Target, Response regulator receiver domain-containing protein from Bacteroidota: MKRKLNSILLVDDDPDDNFYHQIVINKMNMVNQIDIAANGIEALAYLKKEECVAPDIIFLDLNMPKMNGWEFLEEYKHLGISVKAKVLIVILTTSANPDDIKRAKEIEDVTGFETKPLTKELLREILEQHFQDYL
Starting binder, an antibody Fv with a heavy chain (HC) and a light chain (LC), each numbered sequentially as shown: VH: QVQLQQSGPELVKPGASVKISCKASGYTFTRYSISWVKQRPGEGPEWIGRIDPRNGGTSSTGKFKDKATLTADKSSNTAYIHLSSLTSEDSAVYFCARDHITFGLDYWGQGTTLTVSS VL: DIQMTQSPASLSASVGEAVTITCRLSENVNGWLAWYQQKQGKSPQLLVYRASYLNEGVPSRFSGSGSGTQFSLKINSLQPEDFGTYYCQHYFDDPWTFGGGTKLEIK

Folding the sequences together gives this model.
Amino acid sequence: MKRKLNSILLVDDDPDDNFYHQIVINKMNMVNQIDIAANGIEALAYLKKEECVAPDIIFLDLNMPKMNGWEFLEEYKHLGISVKAKVLIVILTTSANPDDIKRAKEIEDVTGFETKPLTKELLREILEQHFQDYL
Amino acid sequence: QVQLQQSGPELVKPGASVKISCKASGYTFTRYSISWVKQRPGEGPEWIGRIDPRNGGTSSTGKFKDKATLTADKSSNTAYIHLSSLTSEDSAVYFCARDHITFGLDYWGQGTTLTVSS
Amino acid sequence: DIQMTQSPASLSASVGEAVTITCRLSENVNGWLAWYQQKQGKSPQLLVYRASYLNEGVPSRFSGSGSGTQFSLKINSLQPEDFGTYYCQHYFDDPWTFGGGTKLEIK
Repeated sequence: MKRKLNSILLVDDDPDDNFYHQIVINKMNMVNQIDIAANGIEALAYLKKEECVAPDIIFLDLNMPKMNGWEFLEEYKHLGISVKAKVLIVILTTSANPDDIKRAKEIEDVTGFETKPLTKELLREILEQHFQDYL
Repeated sequence: QVQLQQSGPELVKPGASVKISCKASGYTFTRYSISWVKQRPGEGPEWIGRIDPRNGGTSSTGKFKDKATLTADKSSNTAYIHLSSLTSEDSAVYFCARDHITFGLDYWGQGTTLTVSS
Repeated sequence: DIQMTQSPASLSASVGEAVTITCRLSENVNGWLAWYQQKQGKSPQLLVYRASYLNEGVPSRFSGSGSGTQFSLKINSLQPEDFGTYYCQHYFDDPWTFGGGTKLEIK
């Protein structure tokens, strides 16, 4: 039996990246909803809504205005278990320099670290590893 | 299908050098680093280092810094390890593996046996 | 370098039994730990990543657990194909290191 993911949250200030990633995700036809937050502040506001159903996956860019990905993760660690328990956080960034990889590995909430673009191949790998029933 | 195909076994004399190849297929070569691992008979694996095929950047265990040189050729989807000044201590099976930041060493080559014999 | 101590070094068990292999580290790796199975004459194969996630195709009788500096691999209901050598490996910080291995023999 195939199931759809409830939602994916894209946290990224780049409208071209958001547009491309929505196309890739929609072609997989495996998610009910894609939401976008343009920075960490918007992402936290999204997650703190009383009516929020936590996303299955957050794809988090590191370089954003107002609140960057690192600052978002610092605030995210204080959110309650009901918000965090089902969420995979995957950092999705333009460059995988060694310092960023090491820093990401020090953060308990981070599930994975990937480079842009989010291709159909990469998304399938993530789904196969974490969401086998949805394929 | 992701595959890493390594070059065949090598029998060489002490003091020589050898270059082992690892040809990748079934994925975009430049998206993942390639790690190299040494395993002597009866011992556990030992991480040598990795190469980022996008920019040629490397990281390695200090023990191998002057022993092993890692390179990659984007046009042929092939990573290489060059081992120099060989001694009997270098006799081992050498593996390449796809280096996935999240999943670890998720696909491995079949291994290349290096025998250094006087 | 992060030192990794695997125990036991060898283990014999019967088909249908459960076994647990332990990996103790000199430093916290924040769960960036993998387990590999290696059959005689073959390459290691990834079983578990991030301490507790099963790699694609790995039977559910395998499970990883642990945090901080101590991790375990458990195999429930051993099967004949489970014999071989098991290695833990951290991939937290360079250089990466492997445990010394646990040789599992099926009685």

Every structure and outcome below is computed rather than measured, and none of these effects has been tested at the bench.

Step 1. The complex between the target and the variant carrying LC asparagine 30 to aspartate, LC tryptophan 32 to leucine and LC phenylalanine 92 to tryptophan was predicted to bind far less tightly than the starting design, which stayed the running best. In that design, Asn30 and Trp32, both in the first LC loop, hydrogen-bonded to the target's backbone, Asn30 at Lys105 and Glu106 and Trp32 at Lys105. Trp32 also lay against the Lys105 side chain, and Phe92, in the third LC loop, covered Lys105 and Glu106. The variant gave no reliable placement, so its new contacts could not be read. A likely factor was leucine 32, which has neither an aromatic ring nor a polar group to offer Lys105.

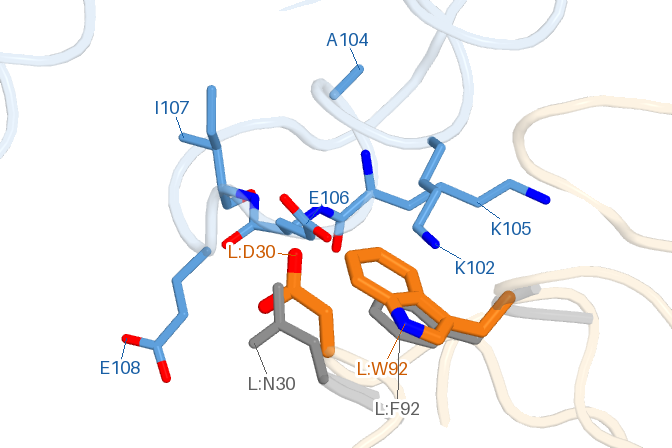
Close-up of LC phenylalanine 92 to tryptophan and LC asparagine 30 to aspartate, the variant laid onto the earlier design's pose, with old side chains gray, new ones orange and target residues, including Lys102, Lys105 and Glu106, blue. Here and below, any dashes link polar atoms that lie close in one sampled model; the text goes by what most predictions agree on, which may be fewer bonds.

Step 2, annotation: HC arginine 54 to lysine, LC tryptophan 32 to phenylalanine and LC phenylalanine 92 to histidine; probably a far worse binder, by prediction. The running best was kept. Arg54, in the second HC loop, had only grazed the target's Thr94, so little contact was at stake there. Trp32 and Phe92 had both sat on Lys105. Phenylalanine 32 kept an aromatic ring but could not make the side-chain hydrogen bond, which may have mattered. The model again found no trustworthy pose, and the three mutations could not be separated.

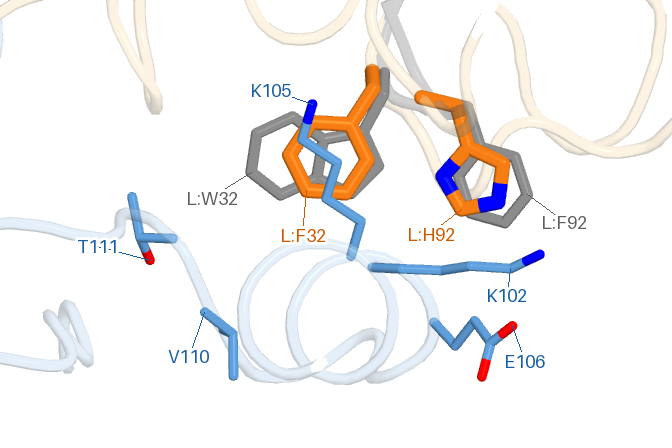
Close-up of LC tryptophan 32 to phenylalanine and LC phenylalanine 92 to histidine, the variant laid onto the earlier design's pose, with the target's Lys102, Lys105 and Glu106 among the residues drawn.

Step 3. Here is the call for HC arginine 31 to isoleucine with HC isoleucine 101 to leucine: predicted binding was far down, and the running best did not change. Arg31, in the first HC loop, had hydrogen-bonded through its side chain to the target's backbone at Thr115 and Pro117. Ile101, in the third HC loop, had nestled against the target's Ile101 and Phe113. Isoleucine 31 is nonpolar and cannot replace arginine's hydrogen bonds, a plausible part of the loss. Leucine 101 was a much milder change, but no dependable pose emerged to show what it did.

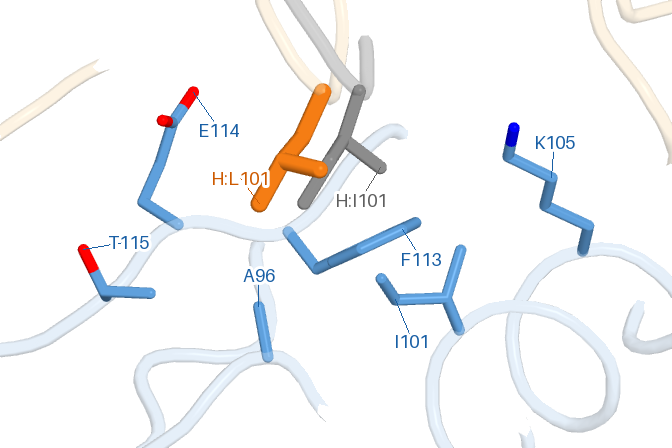
Close-up of HC isoleucine 101 to leucine, with the target's Ile101, Lys105 and Phe113 among the residues drawn.

Step 4. Benchmarked against the running best, the variant with HC threonine 28 to arginine and LC tryptophan 32 to glutamine was predicted to rank about equally, and it was not carried forward. Thr28, in the first HC loop, had made no lasting contact. Arginine 28 formed salt bridges with the target's Glu108 and Asp109, though it also sat near the like-charged Lys84. Glutamine 32 gave up the contacts with Lys105 and hydrogen-bonded to Glu125. The binder had settled into a different pose, so this was a rearranged interface, not evidence that glutamine fills tryptophan's old place. The new charge pairs may have offset what was lost.

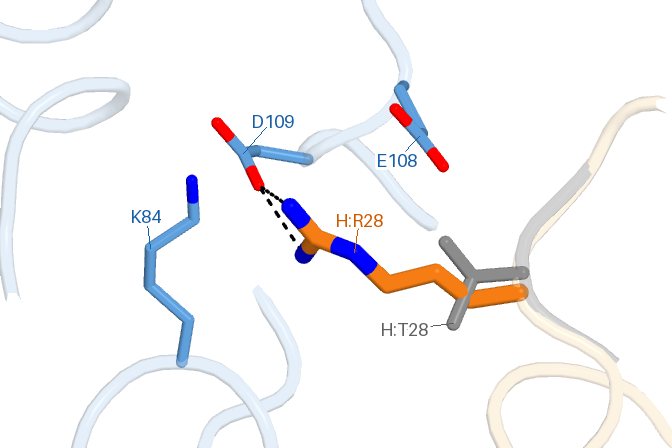
Close-up of HC threonine 28 to arginine, the old binder laid onto the new pose, with the target's Lys84, Glu108 and Asp109 drawn.

Step 5. LC tyrosine 49 to histidine with LC tyrosine 91 to lysine was expected to weaken binding, and the running best stood. Tyr49, a framework residue beside the second LC loop, had rested on the target's Gln129 and His130 and hydrogen-bonded to His130. Tyr91, in the third LC loop, had used its backbone to hydrogen-bond to Lys105. In a shifted pose, neither new residue kept a lasting contact. Lysine 91 brought a positive charge towards a lysine-bearing stretch of the target, which may have been unfavorable.

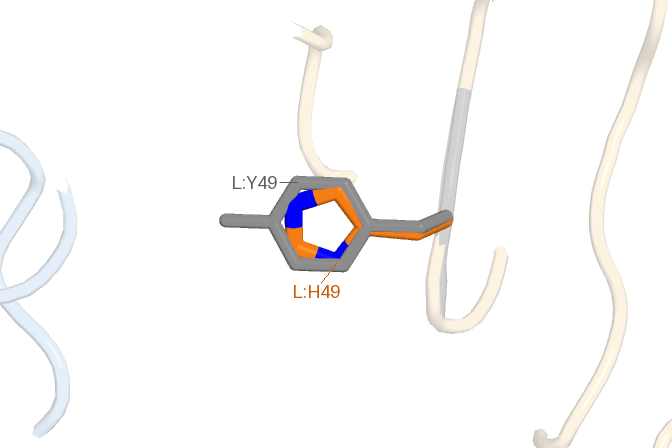
Close-up of LC tyrosine 49 to histidine, the old binder laid onto the new pose, with no target residue close enough to be drawn.

Step 6. Should the binder carry HC arginine 54 to lysine and LC aspartate 93 to serine, its predicted affinity for the target would hold roughly steady. The pair was not adopted. Asp93, in the third LC loop, had formed a salt bridge with the target's Lys102; serine, which carries no charge, made no lasting contact. Lysine 54 had none either. The lost salt bridge therefore came at little predicted net cost, at least in this pairing, and the contacts do not show why.

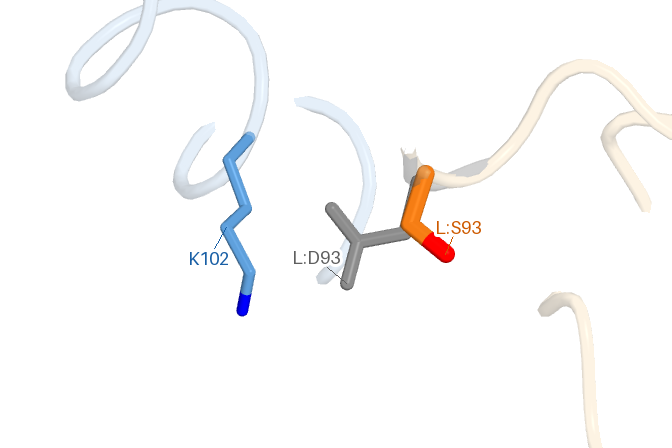
Close-up of LC aspartate 93 to serine, with the target's Lys102 drawn.

Step 7. The complex between the target and the variant carrying HC isoleucine 101 to leucine, LC arginine 50 to leucine and LC tyrosine 91 to histidine was predicted to bind far less tightly than the running best, which remained in place. Arg50, in the second LC loop, had hydrogen-bonded through its side chain to the target's backbone at Val110 and Thr111. Leucine cannot make such bonds, a reasonable candidate for some of the damage. Ile101 had touched the target's Ile101 and Phe113, and Tyr91 had bonded through its backbone to Lys105. With no credible pose for the variant, the shares of blame stayed unknown.

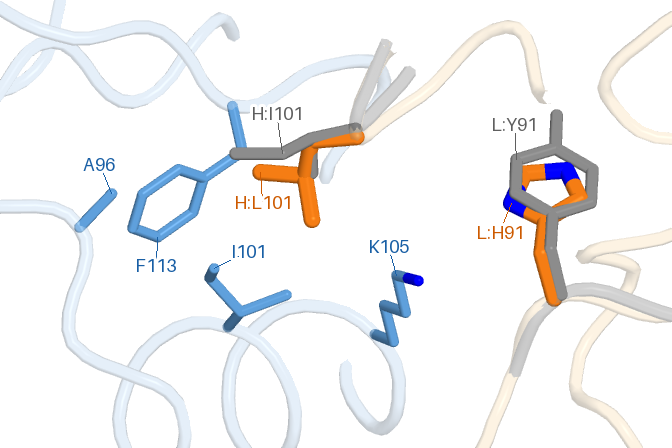
Close-up of HC isoleucine 101 to leucine and LC tyrosine 91 to histidine, the variant laid onto the earlier design's pose, with the target's Ile101, Lys105 and Phe113 among the residues drawn.

Step 8, annotation: HC phenylalanine 103 to tyrosine and LC tyrosine 53 to tryptophan; probably a better binder, by prediction. Both mutations entered the running best. Phe103, in the third HC loop, had lain against the target's Gln129; tyrosine 103 reached Glu125 as well. Residue 53, in the second LC loop, covered His130 both before and after. Tyrosine's added hydroxyl may have suited the polar surroundings of Glu125 and Gln129 better than a bare phenyl ring, but the gain belonged to the pair.

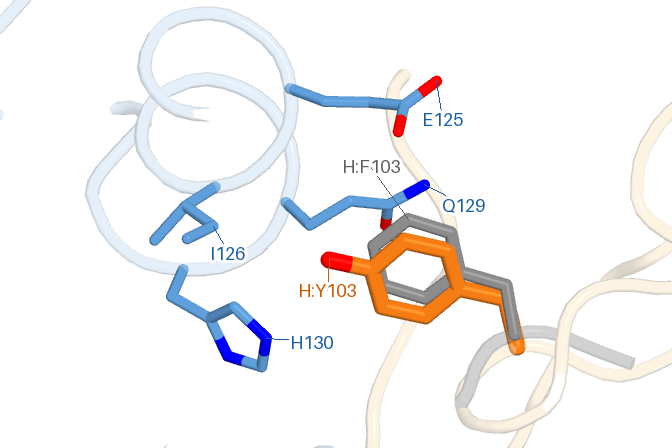
Close-up of HC phenylalanine 103 to tyrosine, with the target's Glu125, Gln129 and His130 among the residues drawn.

Step 9. Here is the call for LC tryptophan 32 to tyrosine, LC arginine 50 to glycine and LC phenylalanine 92 to glutamate: predicted binding was far down. The design from step 8 stayed the running best. Trp32 and Phe92 had covered Lys105, while Arg50 had held the backbone at Val110 and Thr111. Glycine has no side chain with which to replace arginine's hydrogen bonds, which probably hurt. Tyrosine 32 was still aromatic and polar, and glutamate 92 could in principle have attracted Lys105, yet no reliable pose was found.

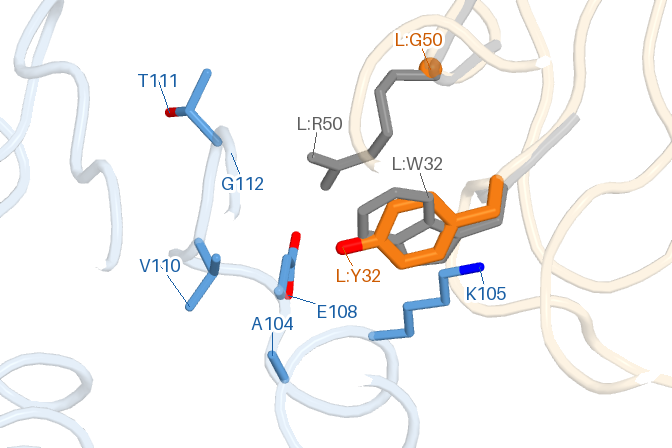
Close-up of LC tryptophan 32 to tyrosine and LC arginine 50 to glycine, the variant laid onto the earlier design's pose, with the target's Lys105, Val110 and Thr111 among the residues drawn.

Step 10. Benchmarked against the running best, the variant with HC glycine 57 to glutamate, LC glycine 31 to tyrosine and LC tyrosine 49 to asparagine was predicted to rank higher, and all three mutations were carried forward. Asparagine 49 traded tyrosine's contacts with Gln129 and His130 for a hydrogen bond to Gln129, a sensible match of polar groups. Tyrosine 31, in the first LC loop, lay on Glu108 and hydrogen-bonded to it, where glycine had touched nothing. Glutamate 57, in the second HC loop, made no lasting contact. Elsewhere, HC Thr28 gained a hydrogen bond to Glu121, and HC His100 switched its bond from Glu114 to Glu125. LC Asn55 and Glu56 lost theirs to Gln129. No single mutation could claim the gain.

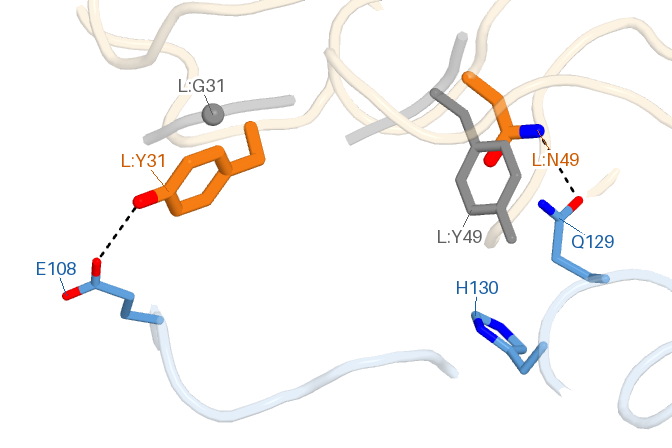
Close-up of LC tyrosine 49 to asparagine and LC glycine 31 to tyrosine, with the target's Glu108, Gln129 and His130 drawn.

Step 11. HC tyrosine 32 to alanine with LC arginine 50 to isoleucine was expected to weaken binding, so neither was kept. Tyr32, in the first HC loop, had hydrogen-bonded to the target's Glu125; alanine touched nothing. Isoleucine 50 only brushed Thr111 and His130, where arginine had bonded to the backbone of Val110 and Thr111. The loss of two polar side chains that had made hydrogen bonds probably contributed. HC His100 also swung back from Glu125 to Glu114.

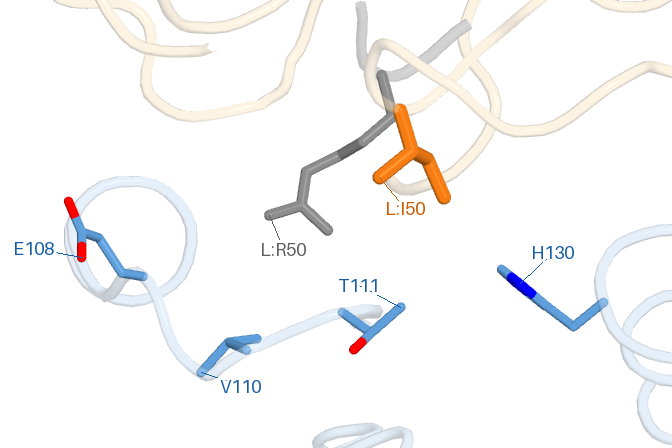
Close-up of LC arginine 50 to isoleucine, with the target's Val110, Thr111 and His130 among the residues drawn.

Step 12. Should the binder carry LC asparagine 49 to tyrosine and LC tryptophan 53 to phenylalanine, its affinity for the target would be predicted to fall far. The running best was unchanged. Tyrosine 49 recovered its contacts with Gln129 and His130, including a hydrogen bond to His130. Phenylalanine 53 touched only His130, whereas tryptophan had spanned Thr111, Gln129 and His130; its smaller ring may explain that narrower reach. On the HC side, Thr28 lost its bond to Glu121, and Tyr32 and His100 lost theirs to Glu125. More contact at position 49 had not rescued the pair.

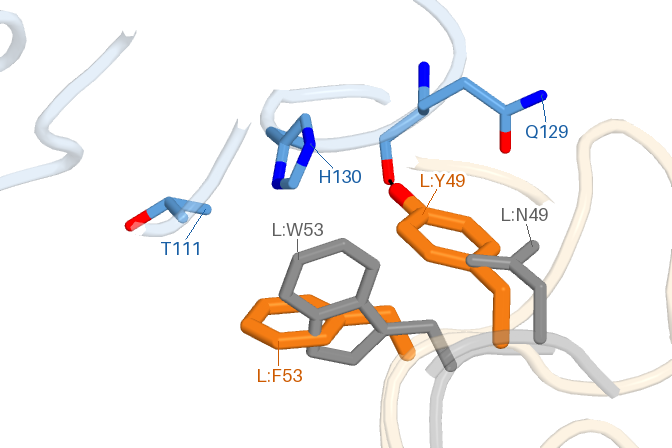
Close-up of LC tryptophan 53 to phenylalanine and LC asparagine 49 to tyrosine, with the target's Thr111, Gln129 and His130 drawn.

Step 13. The complex between the target and the variant carrying HC threonine 28 to isoleucine, HC isoleucine 101 to leucine and LC asparagine 30 to histidine was predicted to bind less tightly than the running best, which was retained. Isoleucine 28 is nonpolar and could not keep threonine's hydrogen bond to Glu121, a likely contributor. Leucine 101 still met the target's Ile101 but lost Phe113 and the backbone bond to Lys105. Histidine 30 lay on Glu106 instead of bonding to the backbone at Lys105.

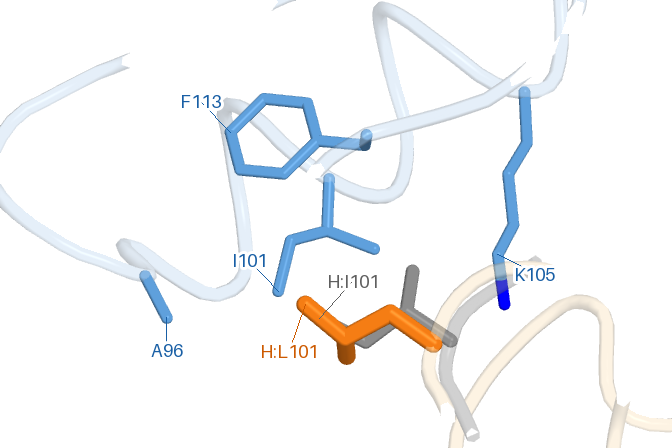
Close-up of HC isoleucine 101 to leucine, with the target's Ile101, Lys105 and Phe113 among the residues drawn.

Step 14, annotation: HC tyrosine 32 to histidine and LC tyrosine 31 to glycine; probably a better binder, by prediction. Both joined the running best, returning LC position 31 to its original glycine. On paper, contacts were lost: histidine 32 only skimmed Glu125, where tyrosine had hydrogen-bonded, and glycine 31 gave up Glu108. HC Ile101 and Thr102 also lost hydrogen bonds, to Lys105 and Glu114. The contacts therefore do not explain the gain. Histidine can carry a positive charge, which might have helped near Glu121 and Glu125.

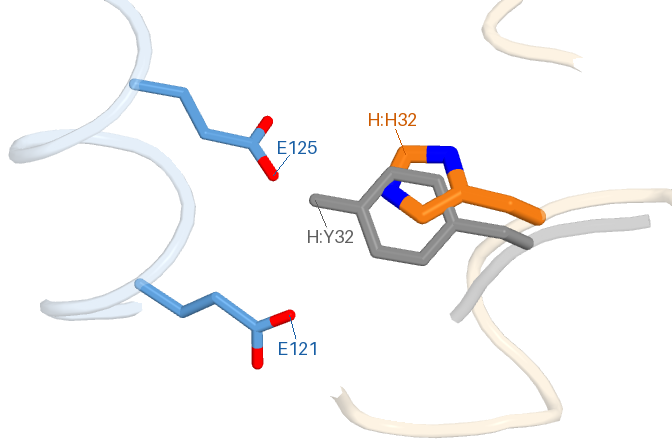
Close-up of HC tyrosine 32 to histidine, with the target's Glu121 and Glu125 drawn.

Step 15. Here is the call for HC tyrosine 27 to glutamate with LC asparagine 55 to glycine: predicted binding was about flat, and the running best stayed. Tyr27, at the start of the first HC loop, had barely met Glu121, and Asn55, in the second LC loop, had barely met Gln129. Glutamate 27 came close to Glu125, where like charges should repel, and HC Thr28 lost its bond to Glu121. Glycine 55 touched nothing. Little contact had been at stake, which may be why little changed.

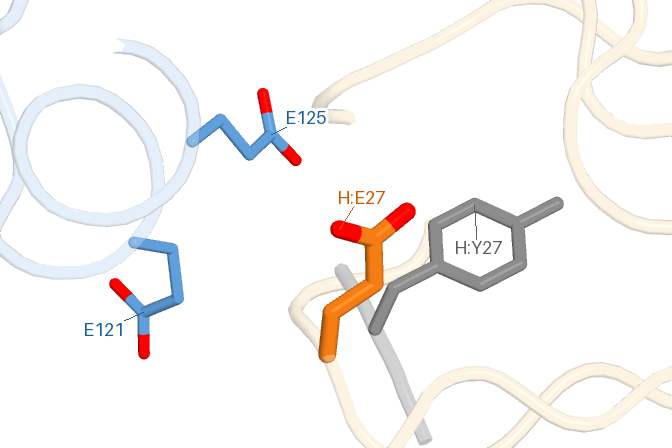
Close-up of HC tyrosine 27 to glutamate, with the target's Glu121 and Glu125 drawn.

Step 16. Benchmarked against the running best, the variant with HC tyrosine 103 to arginine, LC tryptophan 32 to leucine and LC phenylalanine 92 to isoleucine was predicted to rank far lower, and it was set aside. Tyr103 had lain on Gln129 and hydrogen-bonded to His130, while Trp32 and Phe92 had covered Lys105. Three aromatic side chains disappeared together, probably a heavy cost, though the model offered no dependable pose to confirm it.

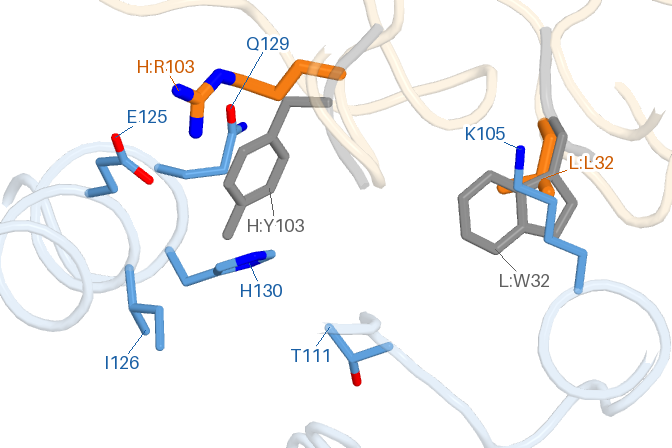
Close-up of HC tyrosine 103 to arginine and LC tryptophan 32 to leucine, the variant laid onto the earlier design's pose, with the target's Lys105, Glu125, Gln129 and His130 among the residues drawn.

The design from step 14 thus finished as the overall best, predicted to bind far more tightly than the start. It differed by histidine 32, glutamate 57 and tyrosine 103 in HC, and by asparagine 49 and tryptophan 53 in LC.

Final binder, HC and LC: VH: QVQLQQSGPELVKPGASVKISCKASGYTFTRHSISWVKQRPGEGPEWIGRIDPRNGETSSTGKFKDKATLTADKSSNTAYIHLSSLTSEDSAVYFCARDHITYGLDYWGQGTTLTVSS VL: DIQMTQSPASLSASVGEAVTITCRLSENVNGWLAWYQQKQGKSPQLLVNRASWLNEGVPSRFSGSGSGTQFSLKINSLQPEDFGTYYCQHYFDDPWTFGGGTKLEIK

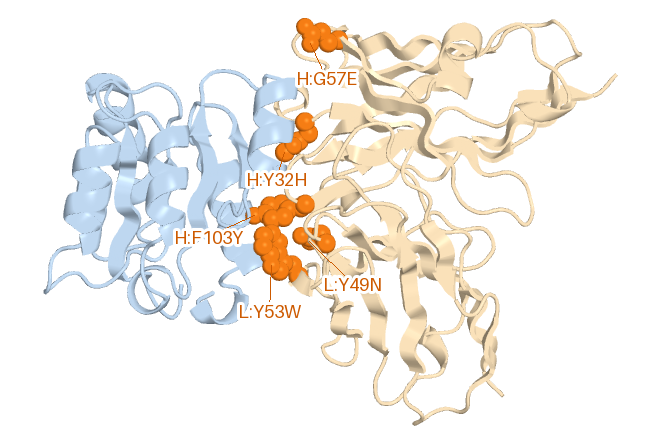
The whole final complex, target pale blue and binder pale orange, with the side chains that differ from the start shown as orange spheres.

What this target wanted, as far as the predictions went, was a set of anchors around Lys105, the exposed backbone nearby and the helix running from Glu121 to His130. At Lys105, they favored keeping LC Trp32 and Phe92. Leucine, phenylalanine and tyrosine at position 32 all appeared in far weaker variants; glutamine held level only in a different pose. Every change at 92 came with a change at 32, so its own importance remained unproven. Keeping LC Asn30 was also favored, though its replacements were never tried alone.

For the target's backbone, the predictions favored long, polar side chains: HC Arg31 at Thr115 and Pro117, and LC Arg50 at Val110 and Thr111. Nonpolar replacements or glycine there were best avoided, with the caution that they always had company. HC Ile101 suited the nonpolar patch of Ile101 and Phe113; even leucine appeared only in losing combinations.

Along the helix, the favored choices were tyrosine at HC 103, asparagine at LC 49 and tryptophan at LC 53, facing Glu125, Gln129 and His130. At HC 32, histidine fared well and alanine poorly, each alongside another mutation. Added negative charge facing Glu121 and Glu125 had little to recommend it, though glutamate at HC 27 was roughly neutral.

Contact counts were a poor guide by themselves. The salt bridge from LC Asp93 to Lys102 could go at little predicted cost, and LC Tyr31 gave up its contacts with Glu108 in a step that improved the design. The predictions favored protecting the anchors first and testing mutations singly wherever credit was still shared.